User: The target is an HTH cro/C1-type domain-containing protein from Pseudomonadota, possibly just one domain of it, and the binder is a nanobody.

Target: MARRTVFTRQADGAVLRRIVRADGTVERKQHIPAKQWEIAAARAGTGLSQERFARLLGVSKRTLQEWEQGRKRPSGAARVLLKIAARQPEVLLKYAA

Starting design: QVQLVESGGGSVQAGGSLRLSCAASGSISSLRTVGWFRQAPGKEREGVAALNTRTDILYYANSVKGRFTVSLDNAKNTVYLQMNSLKPEDTALYYCAAVRYIIGNWYPGPGFKYWGQGTQVTVSA

Modelled complex:
Amino acid sequence: MARRTVFTRQADGAVLRRIVRADGTVERKQHIPAKQWEIAAARAGTGLSQERFARLLGVSKRTLQEWEQGRKRPSGAARVLLKIAARQPEVLLKYAA
Amino acid sequence: QVQLVESGGGSVQAGGSLRLSCAASGSISSLRTVGWFRQAPGKEREGVAALNTRTDILYYANSVKGRFTVSLDNAKNTVYLQMNSLKPEDTALYYCAAVRYIIGNWYPGPGFKYWGQGTQVTVSA
Repeated sequence: MARRTVFTRQADGAVLRRIVRADGTVERKQHIPAKQWEIAAARAGTGLSQERFARLLGVSKRTLQEWEQGRKRPSGAARVLLKIAARQPEVLLKYAA
Repeated sequence: QVQLVESGGGSVQAGGSLRLSCAASGSISSLRTVGWFRQAPGKEREGVAALNTRTDILYYANSVKGRFTVSLDNAKNTVYLQMNSLKPEDTALYYCAAVRYIIGNWYPGPGFKYWGQGTQVTVSA
């Protein structure tokens, strides 16, 4: 086992992502702002790829990637769908088929 | 259909250690994400630690990093929470929880579906 990924939630809702080697050495750190984390976490809760999740939301894969990286903000309708994905992903998955 | 049973709670003095266990009635690997939550009297329930049963992805709340370790024993169908350097503020009812979905490279905190009954941890000053 060479590496593991460890997420730690910060007090402000942001997330610190660390790549940790077996000897405990932190190889990489990435600070993920709270809003960026929320979008990626919402998709992760559904288990869908960026492509499939983007299709479900009615946006391009590129648009979703830009949201997850913090370069653009979701529209009003997409924000509602993201809230549903975050709270009740099973409800949203019924419409993904 | 899936039942989660916690054990290992109890009373300890500050600075002590406890190990909580969460045994699953079905295959733990089918649960994909298993985590620990806690609720102290008068406070909202909070996520403490979690793991993906298929990858080496772990999650910890800021308040417990460096002190708590979550781990999986597939052979025993059990997830553990090793709690070291316990403080009175760790006093809470601790719950094991799980979902069946694949969570990608990230651990989200959205609605866990399966919950245990909880095990009490009490830490005296």

How does the nanobody sit?

Advisor: Its CDR2 and the following framework lie along a target strand, with D56, L58, Y60 and N62 making backbone hydrogen bonds to the target's T5, F7 and R9. In CDR3, Y101 meets target P89 and E90, while W106 rests on target F7 and W37. Numbering is sequential along each chain, with no antibody scheme. Every structure and outcome here is computed, with nothing measured in a lab.

User: The first variant is D56V/L58I/Y107M. Besides pairing with the strand, D56 touches target R4, and L58 touches R4 and V6; Y107 in CDR3 has no steady partner. True or false: this costs binding.

Advisor: True, predicted binding falls sharply, and the variant cannot be placed confidently. Two mutations sit in the paired segment and may disturb it, but their effect is inseparable from that of Y107M.

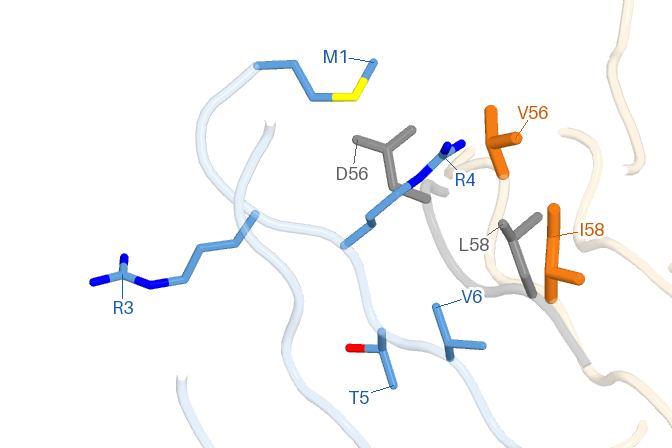
D56V and L58I are overlaid on the earlier pose near target R4, T5 and V6, with old side chains gray, new ones orange and target residues blue. Throughout, dashed lines are the polar contacts of just the one model drawn; the description keeps to bonds found in a majority of the models.

User: I102P/G104D/P110G changes CDR3, where I102 grazes target A44 and G47, G104 grazes A44, and P110 grazes R87. Is it an improvement or a regression?

Advisor: A regression in predicted binding, with no reliable pose. Exchanging prolines and glycines alters backbone freedom, so the loop may change shape.

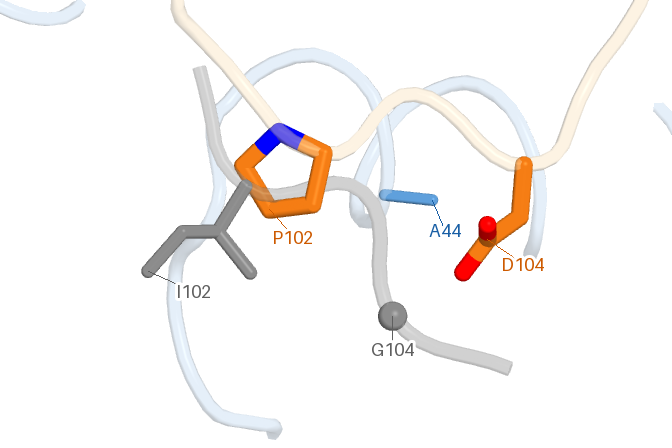
G104D and I102P are overlaid on the earlier pose beside target A44.

User: I57M/L58H/Y59N replaces the strand-pairing L58 and its neighbours, both of which lean on target F7. What does that do to binding?

Advisor: Predicted binding becomes much weaker, so the starting design remains the running best. No dependable pose emerges; the more polar residues at 58 and 59 may cover target V6 and F7 poorly.

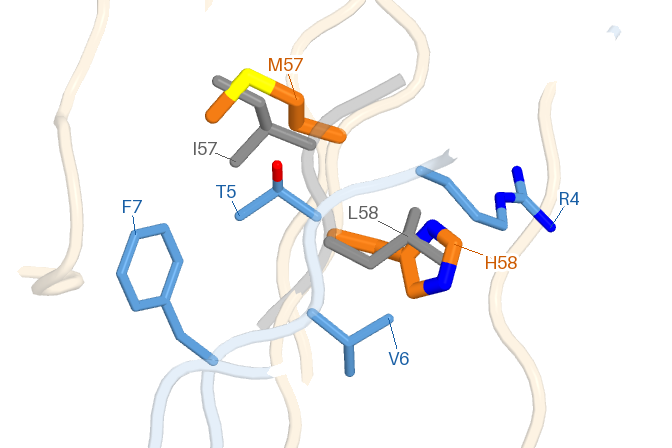
L58H and I57M are overlaid on the earlier pose along target R4 to F7.

User: In Y59W/Y101V/G111S, the outgoing Y59 touches target F7, Y101 touches P89 and hydrogen-bonds to E90, and G111 skims R87. True or false: binding suffers.

Advisor: True, it is predicted to weaken. The placement is uncertain, so contacts cannot show which mutation is responsible.

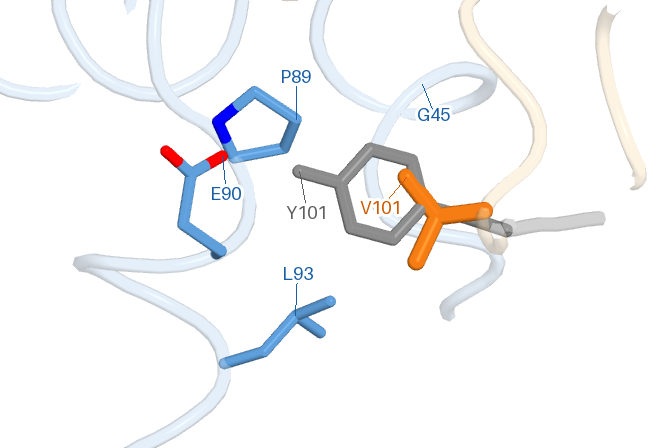
Y101V is shown with target G45, P89, E90 and L93.

User: Y101H/G104L replaces that same Y101 and the glycine grazing target A44. Does it improve on the running best or fall behind?

Advisor: It improves predicted binding, and both mutations carry forward. H101 keeps target P89 without the E90 bond, while L104 lies against W37, A41 and A44 on a target helix. Binder Y59 also gains a hydrogen bond to target R9, and P110 reaches target Q88. Leucine plausibly covers a nonpolar patch that glycine leaves bare, though neither mutation is tested alone.

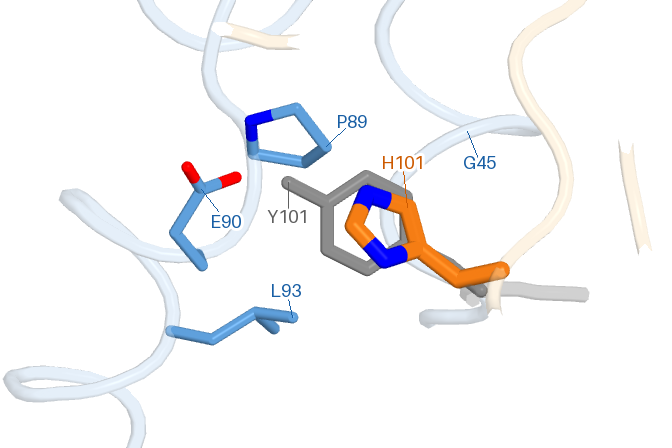
Y101H is shown near target P89 and E90.

User: I102V shortens a side chain that now only brushes target G45. What is the consequence?

Advisor: Essentially none for predicted binding, and the running best keeps I102. V102 brushes target A44. Binder W106 gains contact with target F7 and W37, while Y59 loses its R9 bond and H101 leaves P89, shifts that may offset one another.

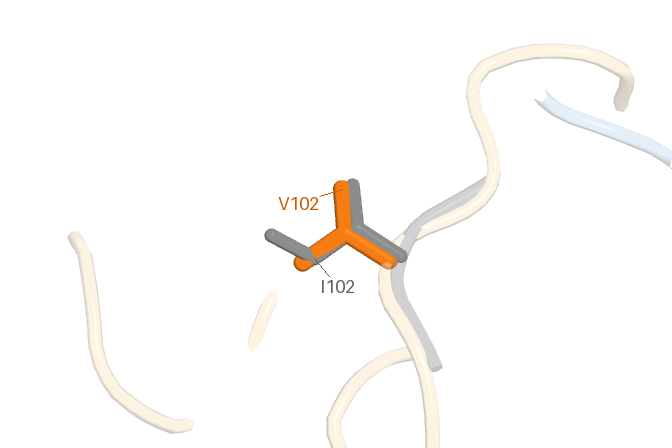
I102V is shown with the old binder overlaid on the new pose and no target residue close enough to draw.

User: D56V/H101T changes D56, which touches target M1 and R4 and pairs with T5, and H101, which rests on P89. True or false: some binding is lost.

Advisor: True, according to the prediction. V56 keeps R4 and the backbone bond, but T101 has no stable partner. Binder Y59 loses its R9 bond, and N105 and Y107 leave target A86 and R87. Threonine may be too short to hold CDR3 against the helices, although D56V could contribute.

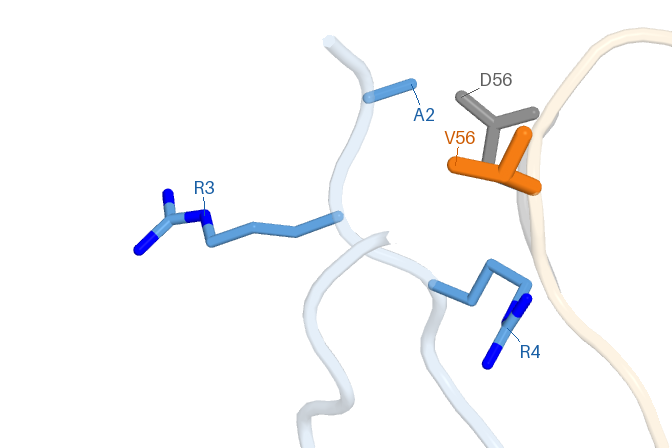
D56V is shown near target A2, R3 and R4, with the old binder overlaid on the new pose.

User: For I57M/I103N/P110D, I57 currently sits on target F7, I103 skims A86, and P110 touches Q88. Improvement or regression?

Advisor: An improvement in modelled binding, and all three join the running best. M57 keeps F7, N103 still skims A86, and D110 forms a salt bridge with target R87. Among other shifts, binder I102 settles on target A44 and L104 gains a backbone hydrogen bond to W37, while the Y59 bond to R9 disappears. The new charge pair is a likely contributor, but the credit belongs to the group.

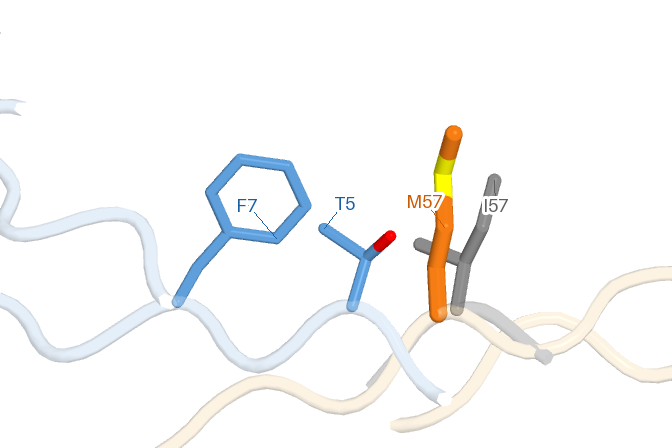
I57M is shown beside target T5 and F7.

User: Y59F removes the hydroxyl from a ring lying against target F7 and W37. How does binding respond?

Advisor: It is predicted to strengthen, so F59 is kept. The ring has the same partners, and contacts do not explain the gain. Perhaps the hydroxyl, no longer bonded to target R9, is a burden in this particular design.

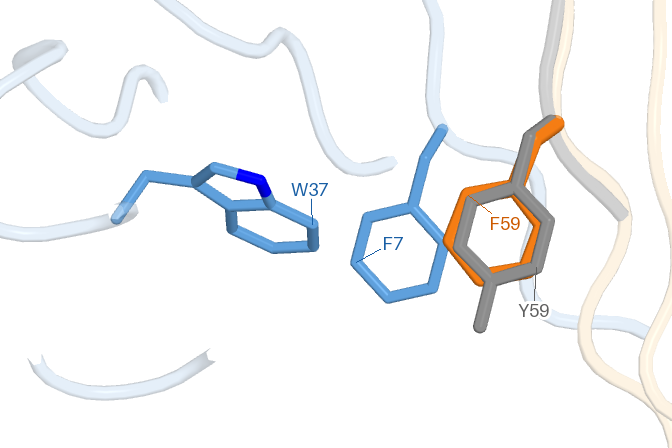
Y59F is shown with target F7 and W37.

User: M57I/D110P restores two starting residues, replacing the methionine on target F7 and the aspartate paired with R87. True or false: this costs binding.

Advisor: True, and the predicted loss is large. I57 and P110 still touch those partners, but the salt bridge is gone and binder I102 leaves target A44. This suggests that M57, D110 or both matter, and that N103 cannot sustain the earlier gain alone.

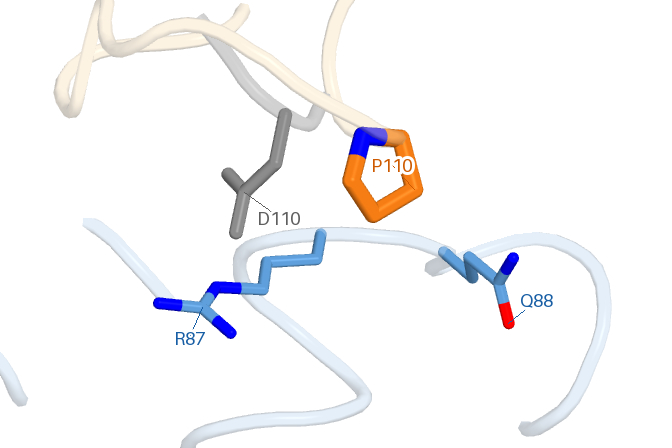
D110P is shown near target R87 and Q88, with the old binder overlaid on the new pose.

User: F59L/L104G/G111R alters the ring on target F7 and W37, the leucine on W37, A41 and A44, and a glycine grazing R87. Is that a step forward or back?

Advisor: A long step back in predicted binding, without a trustworthy pose. Likely causes include lost nonpolar coverage around W37 and repulsion between the new arginine and target R87.

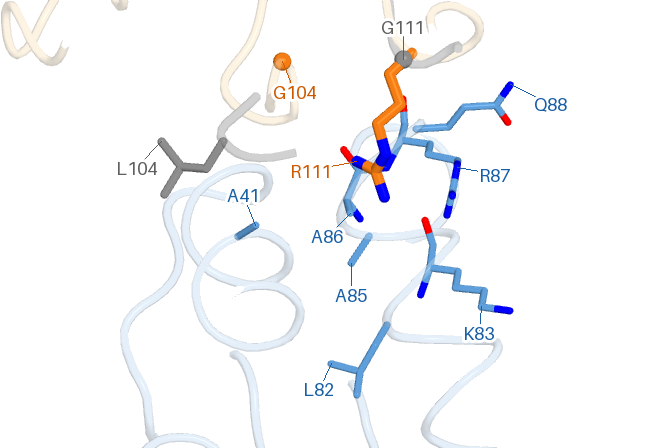
L104G and G111R are overlaid on the earlier pose with target A41, A86, R87 and Q88.

User: Binder Y107 now lies against target R9. What consequence does Y107E have?

Advisor: Computed binding becomes weaker, even though E107 keeps that contact and adds a salt bridge to R9. The broad tyrosine ring may support the arginine or the loop better, and a charge pair does not always repay the cost of shedding water.

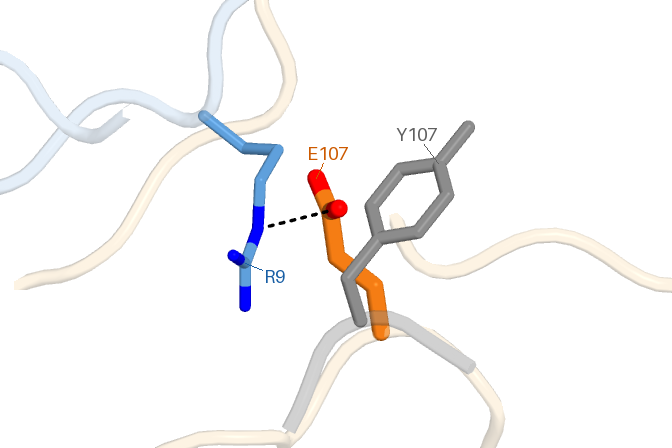
Y107E is shown beside target R9.

User: In L58T/F59Y/P108L, L58 pairs with the backbone of target T5 and F7, F59 touches F7 and W37, and P108 in CDR3 lacks a steady contact. True or false: binding drops.

Advisor: False; predicted binding rises, and this becomes the running best. T58 and Y59 preserve those contacts, L108 brushes target R87, and binder M57 gains T5. Threonine suits strands, and removing proline may relax CDR3, but neither idea is tested separately. Since Y59F helps on its own earlier, the returning tyrosine may simply be carried along.

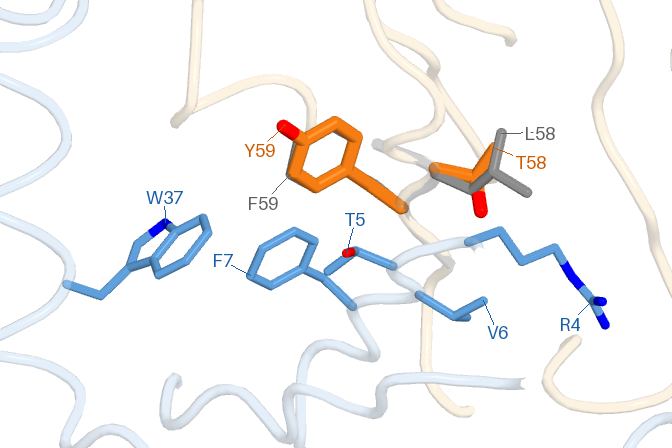
L58T and F59Y are shown with target T5, V6, F7 and W37.

User: I102V/L104F/Y107F changes I102 on target A44, L104 on W37, A40, A41 and A44, and Y107 on R9. Is it better or worse than the running best?

Advisor: Worse in predicted binding. V102 only grazes target G45, and F107 keeps R9. F104 reaches G45 but loses A40 and the backbone bond to W37. Binder M57 and Y59 also lose target T5 and W37, respectively. Phenylalanine may fit the helix less neatly than leucine, though the other mutations cloud that reading.

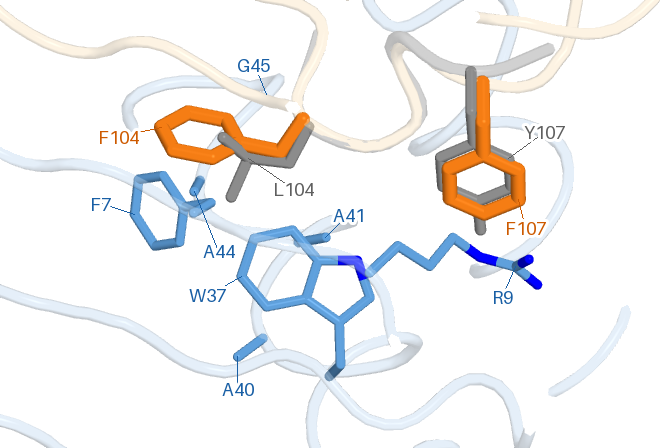
L104F and Y107F are shown with target R9, W37, A40, A41 and A44.

User: M57I/T58L/N103I reverts M57 on target T5 and F7, the strand-paired T58, and N103 at the edge of target A86. What happens to binding?

Advisor: It is predicted to weaken. The strand contacts survive, L58 adds target V6, and I103 skims G45, but binder H101 and I102 lose P89 and A44. A shift in CDR3 may outweigh the extra strand contact.

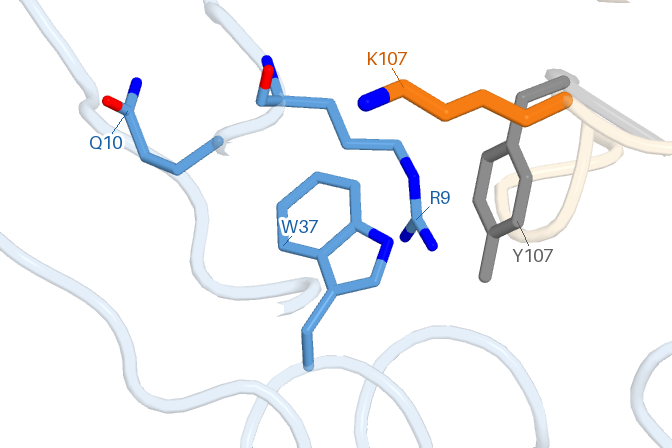
Y107K is overlaid on the earlier pose near target R9, Q10 and W37.

User: That M57I/T58L/N103I variant actually comes just after Y107K, with both made from the same running best. Y107K replaces the ring resting on target R9. True or false: it costs binding.

Advisor: True, predicted binding falls steeply, and no confident placement remains. Lysine probably repels R9. Since glutamate also loses ground here, the missing ring likely matters as well as the charge. Neither Y107K nor M57I/T58L/N103I carries forward.

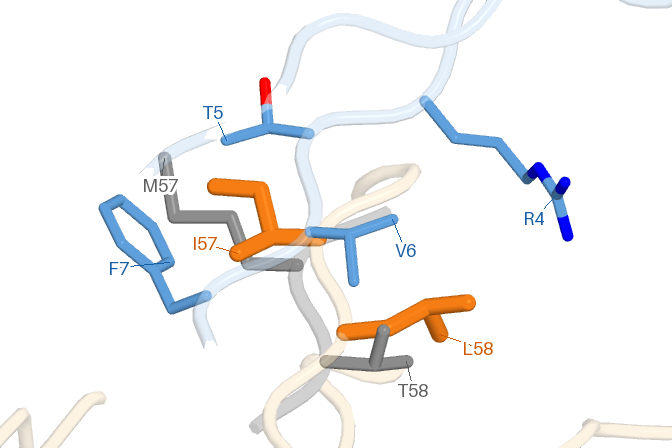
T58L and M57I are shown along target R4 to F7.

User: D56N neutralizes the residue touching target R4. Improvement or regression?

Advisor: Neither; predicted binding is on par, and D56 stays. N56 merely brushes target T5, which suggests that neither the charge nor the R4 contact is essential.

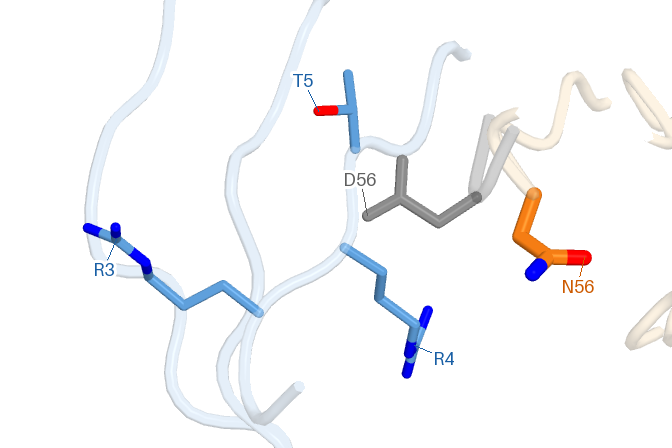
D56N is shown near target R3, R4 and T5.

User: M57K replaces the methionine lying across target T5 and F7. What is its effect on binding?

Advisor: Predicted binding becomes far weaker, with no reliable pose. Methionine and isoleucine can both rest against F7, whereas lysine probably brings a charge into a place that favors a nonpolar side chain.

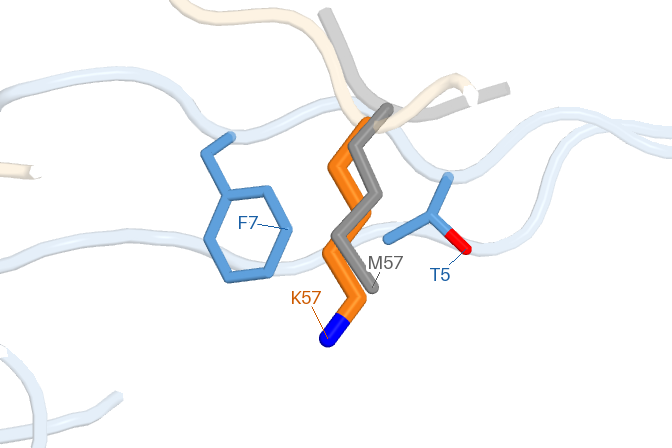
M57K is overlaid on the earlier pose beside target T5 and F7.

User: Which design is best overall?

Advisor: The one carrying I57M/L58T/Y101H/I103N/G104L/P108L/P110D relative to the start. Its predicted binding is far better, and its interface is modelled with confidence.

Final design: QVQLVESGGGSVQAGGSLRLSCAASGSISSLRTVGWFRQAPGKEREGVAALNTRTDMTYYANSVKGRFTVSLDNAKNTVYLQMNSLKPEDTALYYCAAVRHINLNWYLGDGFKYWGQGTQVTVSA

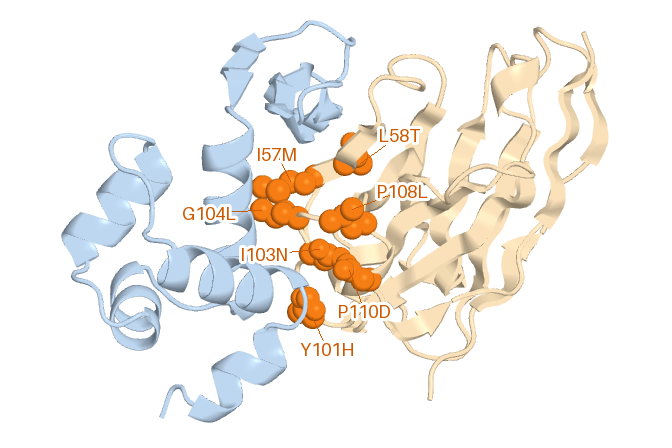
The whole final complex shows the target in pale blue and the binder in pale orange, with side chains that differ from the start as orange spheres.

User: What does this target want from a binder?

Advisor: The predictions favor backbone pairing with target T5, F7 and R9 through binder positions 58, 60 and 62. Alongside it, they favor a nonpolar residue at 57, methionine in the best design, and phenylalanine or tyrosine at 59 against target F7 and W37.

In CDR3, they favor leucine at 104 on the target's alanine-rich helix, histidine at 101 on P89, and aspartate at 110 facing R87, although each arrives with other mutations. Tyrosine at 107 suits target R9 better than either charged replacement. D56N and I102V are each tolerated alone.

They disfavor lysine at 57 or 107, trading the ring at 107 for a salt bridge, and combinations that pull CDR3 away from the target's helices.